# Remodelling a nanobody against an NlpC/P60 family protein

The target, an NlpC/P60 family protein from Streptomyces piniterrae: MHDLPEALRNVPYSGARYPGAETPDCAHGLAGGANCQRYAYAVLRHFGLLIPPLRSAELWADTGATCKADPPQPLDLVLFDGGRAEGRPAGYGAHVGVHLGPDRVLHLCREIGRPAVWTYADFAARPRYARFLGAKRAVGKGGDGGSGAVRRPG

The starting binder, a 124-residue nanobody: QVQLVESGGGLVQAGGSLRLSCAASRRTGDILFMAWFRQAPGKEREFVAKIYWVTGLTTYGDSVKGRFTISRDNAEYLVYLQMDSLKPEDTAVYYCAARLFTDILRTDEDYYYWGQGTQVTVSS

Predicted structure:
Amino acid sequence: MHDLPEALRNVPYSGARYPGAETPDCAHGLAGGANCQRYAYAVLRHFGLLIPPLRSAELWADTGATCKADPPQPLDLVLFDGGRAEGRPAGYGAHVGVHLGPDRVLHLCREIGRPAVWTYADFAARPRYARFLGAKRAVGKGGDGGSGAVRRPG
Amino acid sequence: QVQLVESGGGLVQAGGSLRLSCAASRRTGDILFMAWFRQAPGKEREFVAKIYWVTGLTTYGDSVKGRFTISRDNAEYLVYLQMDSLKPEDTAVYYCAARLFTDILRTDEDYYYWGQGTQVTVSS
């Protein structure tokens, strides 16, 4: 198994293909593209971490499949928005990426149109992403003592 | 930049056991996986075992499956290769390797970090 297969390196951005959107026919769910969240969850799935098809506000509020994490660690989900939350749940419309290590985030966005690795400053330079909300770490139900990773039997 | 230092190589009789260790200088936790490779004289470098750092998932080369076990100590940034039921054909220089998450979109071997290797010799 390579680090990321071709199917995860060359995904076109598609805003309509969010988590839980109907996608009847995709190898690994990404053949027709993905939005930022669907892509991030597919990356985690490749590494054995399963996240339910949560939209950004649901992900931010979730305590069943994820927990808040600080500082971010590799394979944590990181959320950014433009700093507006009036009348909306926290995390609504937030952009989601995958923390890879110090100052590196793997994500899929409309601006680039393909997966890219950005620094946190790259996000801060765009009004849409200017506020870093924080990180969410995948967790296992009834955990076996893992360091926040979610595992599947067999 | 990652520096890898192997230890534990040596001479051992066929049927015996040996445990290799590899220490990684990078303690930031951005390691994707660590792995062992080996190269016998006149042969190409061969994959032996790999362990993904965050999940602990392991994979093995066919020639060592069932006899070798890769494991890790997360706190000390160490990886081990336990080699049991050793055979003369296991004689090789064993190399520790690492790959970082920050290179996840790259596919070529330029983005592996390599140790200098440790000799394992299995006598009959």

The site centred on a hydrophobic patch of target Leu4, Phe47, Pro74, Leu75 and Leu100, flanked by target Asp3, Arg9 and the Pro115–Val117 stretch. All three binding loops (CDR1–3) touched the target. Numbering is sequential along each chain, and residues are the binder's unless labelled as the target's. However plausible, the structures and binding effects here were computed, not measured.

## Leu32Tyr + Tyr52Arg + Arg99Met

Leu32 (CDR1) touched target Asp3 and Phe47, Tyr52 (CDR2) met target Phe47, and Arg99 (CDR3) formed a salt bridge with target Asp3. Predicted affinity went down. The variant could not be placed reliably, perhaps because aromatic packing and a charge pair were removed together.

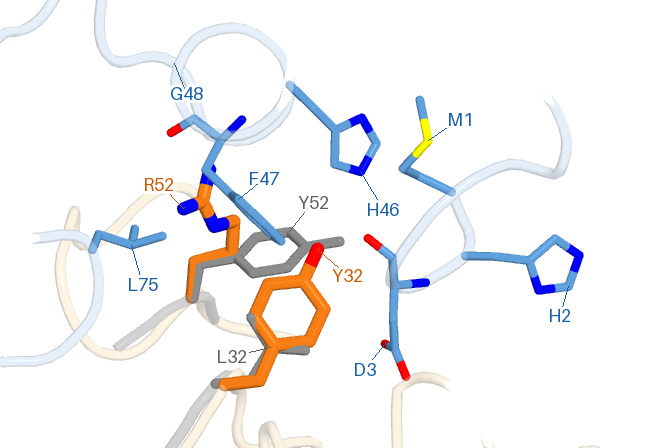
Leu32Tyr and Tyr52Arg on the earlier pose near target Asp3 and Phe47, with old side chains gray, new ones orange and target residues blue. Here and below, any dashes link polar atoms that lie close in one sampled model; the text goes by what most predictions agree on, which may be fewer bonds.

## Ile104Ala

Ile104 (CDR3) nestled against target Leu4, Phe47 and Leu100. Shortening it was likely a setback. No dependable pose emerged; alanine was probably too small to fill this hydrophobic space.

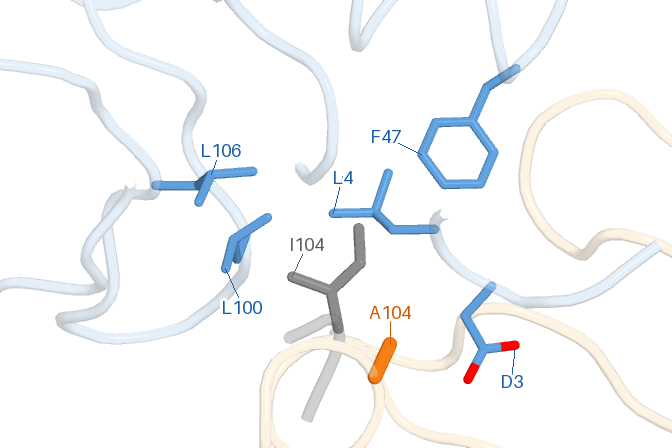
Ile104Ala on the earlier pose near target Leu4, Phe47 and Leu100.

## Tyr111Ser

Tyr111 (CDR3) had no lasting target contact. Predicted affinity after replacement stood above that of the start, and this became the working design. Serine made no steady contact either, suggesting an indirect effect: the binder shifted, Ile104 reached target Leu106, and Tyr112 hydrogen-bonded to target Asp3.

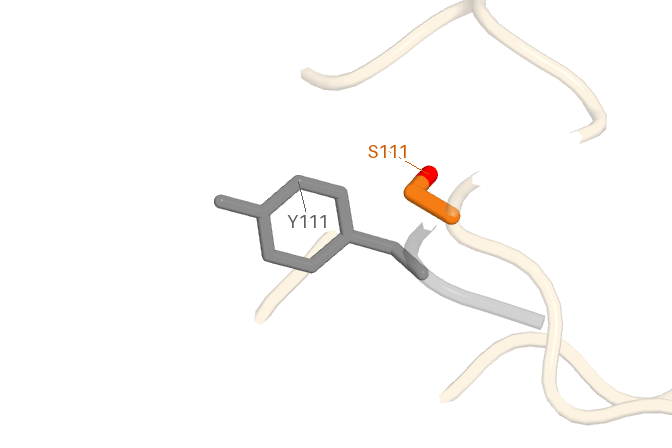
Tyr111Ser, with no target residue close enough to draw.

## Leu105Met + Arg106Ser

In CDR3, Leu105 lay against target Arg9, Leu106 and Pro115–Val117, while Arg106 grazed target Asp3. The pair neither helped nor hurt computed binding and was not kept. Both new side chains made only glancing contacts, possibly offset by Leu32 regaining target Asp3.

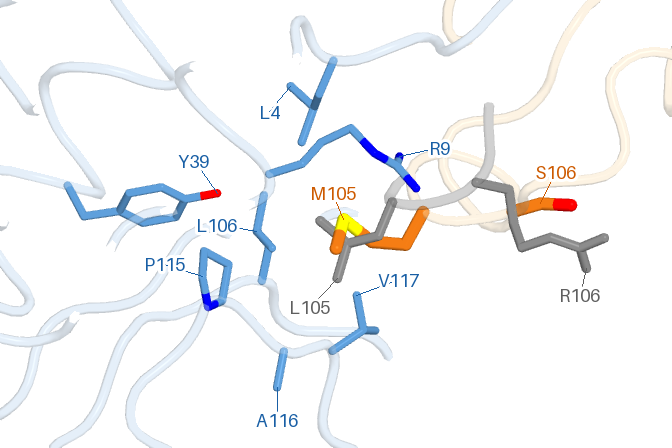
Leu105Met and Arg106Ser near target Arg9, Pro115 and Val117.

## Phe101Leu + Thr107Asp + Asp108Ser + Tyr112Asp

Within CDR3, Phe101 covered target Pro74, Leu75 and Leu100, Thr107 met target Arg9, Asp108 had no steady partner, and Tyr112 bonded to target Asp3. The replacements greatly weakened predicted affinity and left the pose uncertain. Losing the Phe101 ring was one possible cause among several.

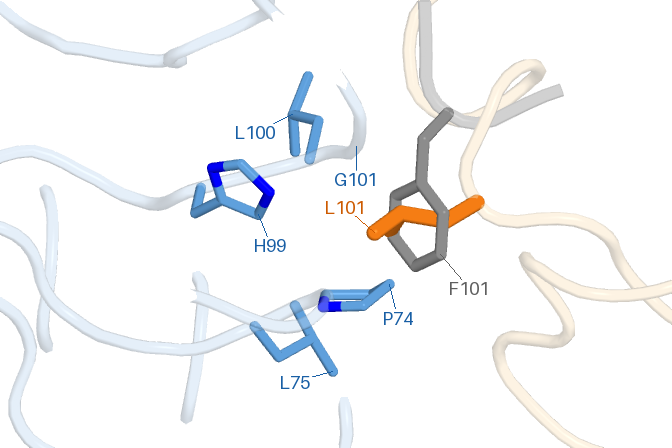
Phe101Leu near target Pro74, Leu75 and Leu100.

## Ile51Ser + Thr55Ile + Thr58Tyr + Leu105Ile

In CDR2, Ile51 lacked a steady contact, Thr55 touched target Phe47, and Thr58 hydrogen-bonded to the target Gly148 backbone; Leu105 lay along target Pro115–Val117. According to the model, this variant likely diminished binding. Without a trustworthy pose, the cause remained open.

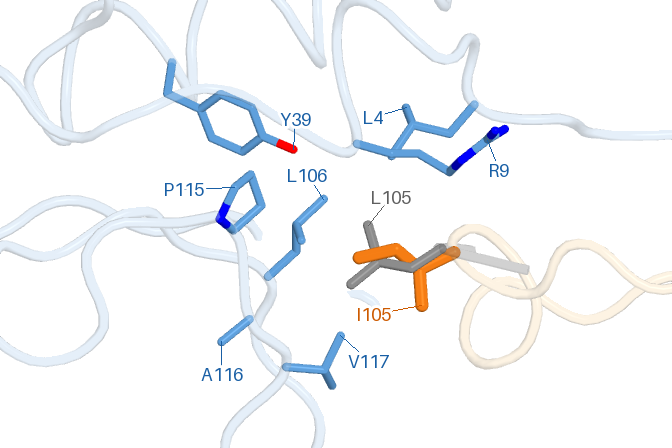
Leu105Ile near target Leu106, Pro115 and Val117.

## Leu32Ile + Phe101Trp

Leu32 rested on target Phe47, and Phe101 on target Pro74, Leu75 and Leu100. Predicted affinity dropped sharply, and no pose was convincing. Both replacements stayed hydrophobic, which suggested that shape mattered as well.

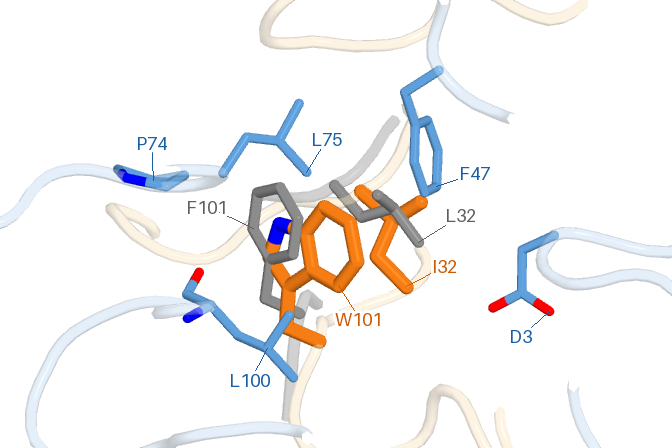
Leu32Ile and Phe101Trp near target Phe47, Pro74 and Leu75.

## Leu105Met

Leu105 spanned target Arg9, Leu106 and Pro115–Val117. Methionine alone was likely a wash, and leucine stayed. The new side chain held only target Arg9, so the contacts did not explain the tolerance.

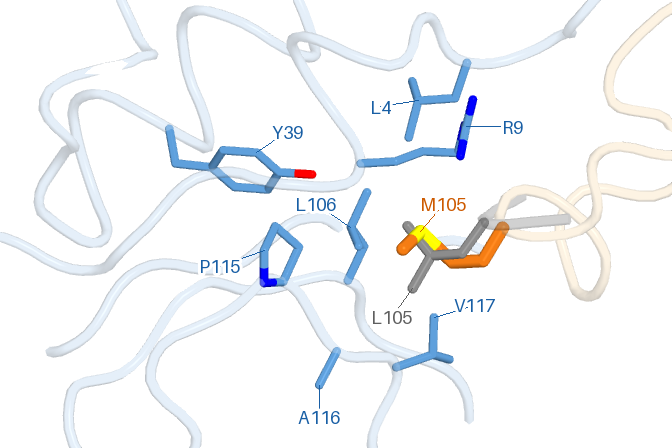
Leu105Met near target Arg9 and Pro115–Val117.

## Arg106Ser

Arg106 only brushed target Asp3. With serine, modelled affinity stood below that of the working design, and the pose was unresolved. So faint a contact hardly explained the loss, which had not appeared alongside Leu105Met.

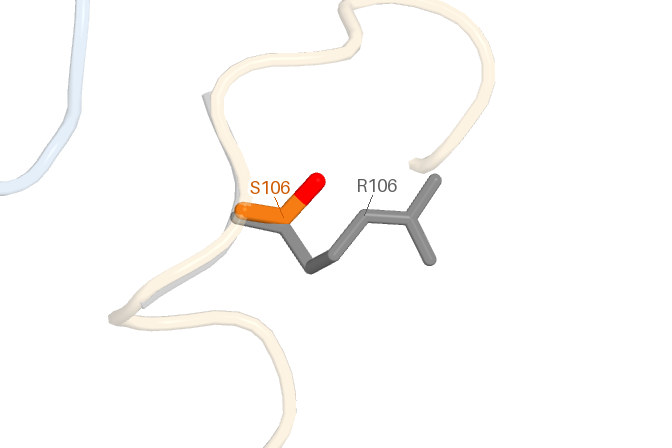
Arg106Ser, with no target residue near enough to show.

## Leu32Met + Tyr52Ala + Arg99Leu + Leu105Met

Leu32 and Tyr52 touched target Phe47, Arg99 paired with target Asp3, and Leu105 lined target Pro115–Val117. The combination helped computed binding and became the working design. Met32 kept target Phe47, Ala52 nearly lost it, Leu99 touched target Asp3, and Met105 held target Arg9, Leu106 and Pro115. In the shifted pose, Lys50 took over the salt bridge, while Phe33 and Phe101 reached target Phe47. This rearrangement may explain the gain.

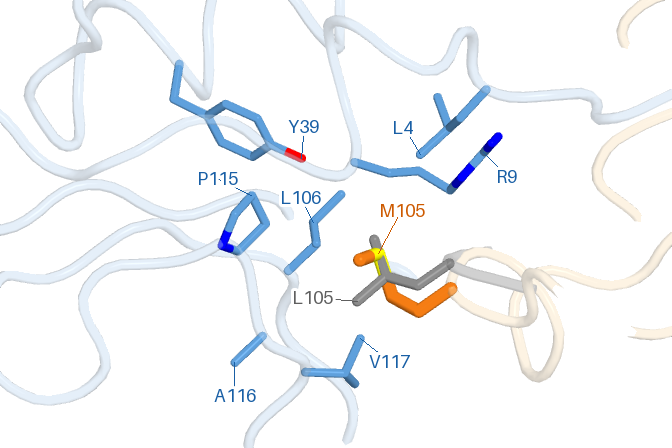
Leu105Met near target Arg9, Leu106 and Pro115.

## Ala52Tyr + Leu57Val

In CDR2, Ala52 skimmed target Phe47 and Leu57 pressed against it. The pair greatly weakened predicted affinity. Tyr52 hydrogen-bonded to target Asp3, but Leu99 lost its packing and Tyr112 its bond there. The shorter Val57 scarcely reached target Phe47, and Phe33 left it. These losses may have outweighed tyrosine's gains.

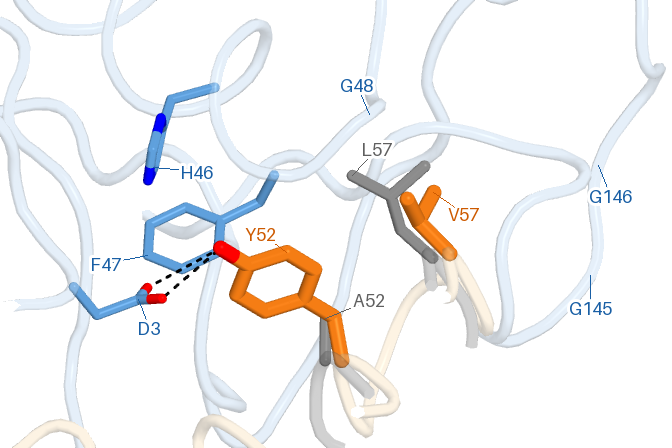
Ala52Tyr and Leu57Val near target Asp3, His46 and Phe47.

## Asp30Thr + Ala52Ser + Leu99Ala + Arg106Pro

Asp30 (CDR1) touched target Pro74 and paired with target Arg104, and Leu99 met target Asp3; Ala52 and Arg106 made only faint contacts. The model indicated that binding was likely much diminished. Pro106 gained target Pro115–Val117, but the salt bridges from positions 30 and 50 vanished, a plausible cause.

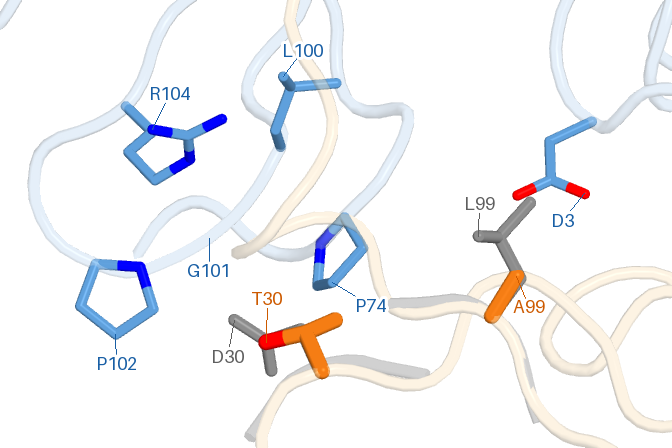
Asp30Thr and Leu99Ala near target Asp3, Pro74 and Arg104.

## Phe101Ile + Ile104Leu + Asp108Leu + Tyr112Arg

Phe101 and Ile104 covered the hydrophobic patch, Asp108 grazed target His2, and Tyr112 bonded to target Asp3. Predicted affinity fell steeply, with no reliable placement. Reshaping both central side chains may have spoiled the fit, although neither replacement was isolated.

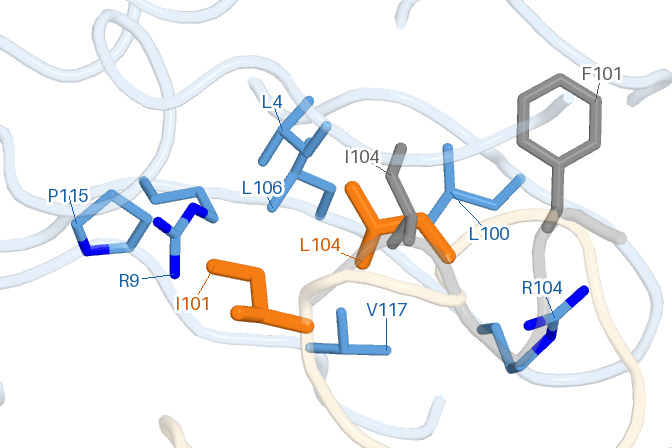
Phe101Ile and Ile104Leu near target Leu4, Leu100 and Leu106.

## Ala52Tyr + Met105Leu + Thr107Asp

Ala52 and Thr107 lightly touched target Phe47 and Arg9 respectively, and Met105 met target Arg9, Leu106 and Pro115. The variant was likely an improvement and was carried forward. Tyr52 hydrogen-bonded to target Asp3 and His46, and Leu105 recovered target Ala116 and Val117. Despite the like charge of target Asp3, Asp107 bonded to target His2 and the backbone of target Asp3 and Leu4, as carboxylates readily do with backbone amides. Any of the three could have contributed.

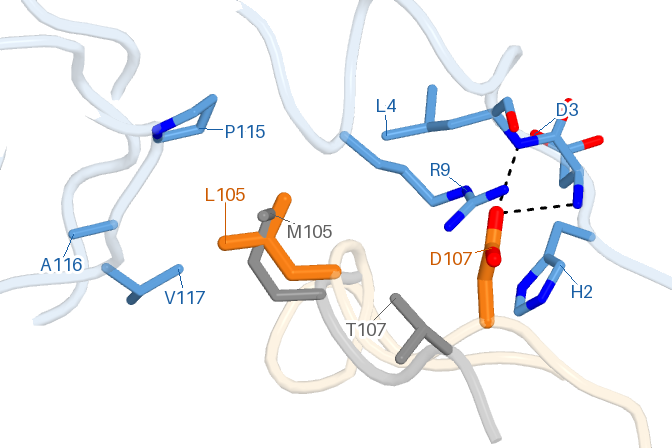
Met105Leu and Thr107Asp near target His2–Leu4 and Pro115–Val117.

## Asp30Ile + Phe33Lys + Ile104Met + Asp107Lys

Asp30 touched target Pro74, Phe33 (CDR1) met target Asp3, Ile104 filled the patch, and Asp107 held the target's N-terminal segment. Expected affinity afterwards stood far below that of the working design. No clear pose formed; lysine's inability to accept aspartate's hydrogen bonds was one possible reason.

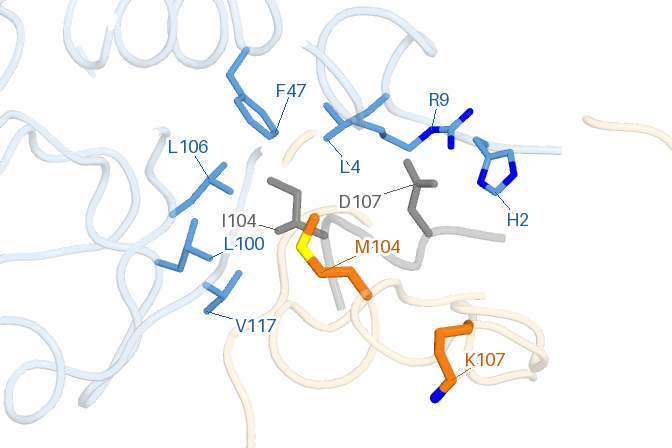
Ile104Met and Asp107Lys on the earlier pose near target His2, Leu4 and Phe47.

## Leu105Met

Leu105 now lay on target Leu106 and Pro115–Val117. Methionine badly hurt computed binding. It touched only target Arg9 and Pro115, and Asp107 lost its bond to target His2. Since this replacement had earlier been neutral, its cost apparently depended on the surrounding residues and pose.

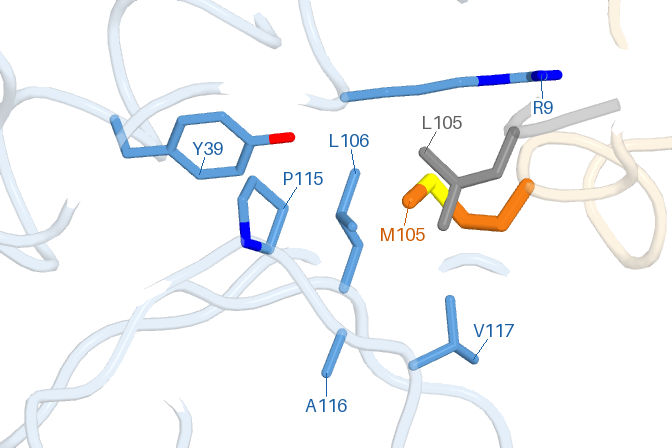
Leu105Met near target Arg9, Pro115 and Val117.

## Leu57Val + Arg106Ser + Asp107Thr

Leu57 leaned on target Phe47, Arg106 had no steady partner, and Asp107 bonded to target His2–Leu4. The replacements weakened predicted affinity. Val57 and Ser106 made only marginal contacts, and Thr107 touched target His2 without hydrogen bonds. The lost bonds and looser packing around target Phe47 probably contributed.

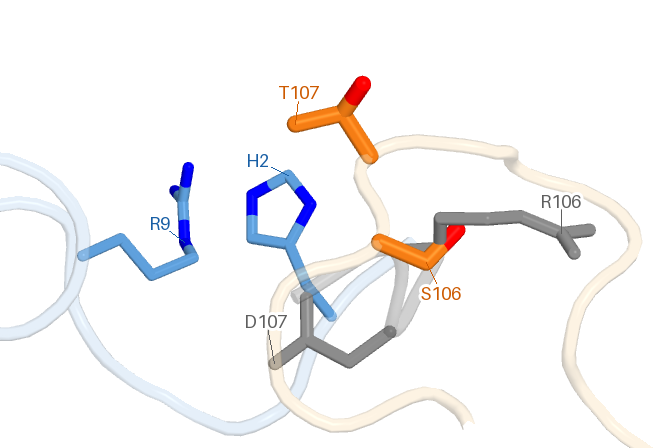
Arg106Ser and Asp107Thr near target His2 and Arg9, with the old binder laid onto the new pose.

## Phe33Leu + Arg106Ser

Phe33 touched target Asp3, while Arg106 still lacked a partner. By the model's account, the pair likely enhanced binding, and it was kept. Leu33 retained target Asp3, and Ser106 made a backbone hydrogen bond with target His2. The shifted pose brought Phe37, Glu109 and Tyr112 to target Met1, perhaps outweighing bonds lost by Asp107. Arg106Ser alone had fared worse earlier, so context evidently mattered.

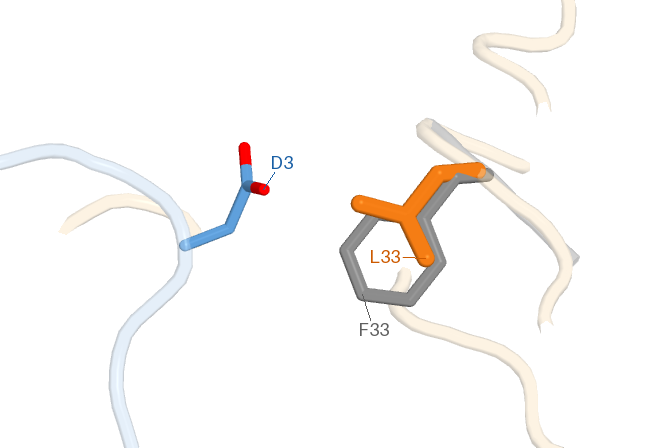
Phe33Leu beside target Asp3.

## Leu32Met + Phe33Leu + Arg99Leu + Arg106Ser + Thr107Asp + Tyr111Ser

These net replacements gave the best design, predicted to bind far better than the start, with a confidently modelled interface.

Its sequence: QVQLVESGGGLVQAGGSLRLSCAASRRTGDIMLMAWFRQAPGKEREFVAKIYWVTGLTTYGDSVKGRFTISRDNAEYLVYLQMDSLKPEDTAVYYCAALLFTDILSDDEDSYYWGQGTQVTVSS

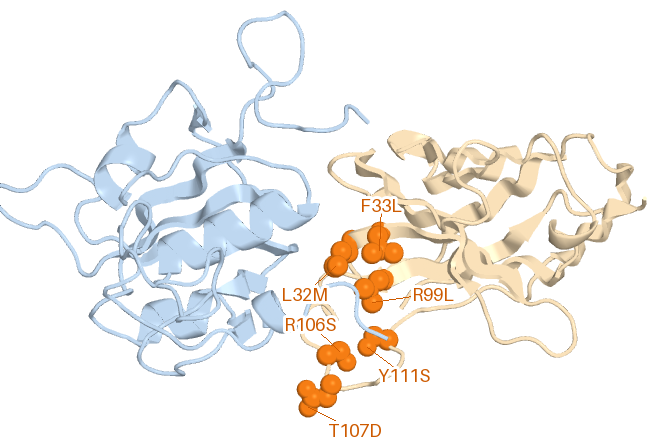
The final complex, with the target pale blue, the binder pale orange and side chains that differ from the start as orange spheres.

The predictions favored a hydrophobic CDR3 core: aromatic Phe101 over target Phe47, Pro74, Leu75 and Leu100, branched Ile104 against target Leu4, Phe47 and Leu100, and Leu105 along target Pro115–Val117. Met32, Tyr52 and Thr55 added packing around target Phe47.

At the target's N-terminal segment, they favored complementary polar groups: positive Lys50 and the Tyr52 hydroxyl for target Asp3, and backbone hydrogen bonds from Ser106 and Glu109. Aromatic Tyr112, with framework Phe37 and Trp114, packed against target Met1.

The predictions argued against shrinking Ile104. Every variant altering Phe101 or Ile104, or shortening Leu57, fared worse, although only Ile104Ala was tested alone. Methionine at 105 and serine at 106 depended on their setting, so neither should be transferred to another design without a fresh prediction.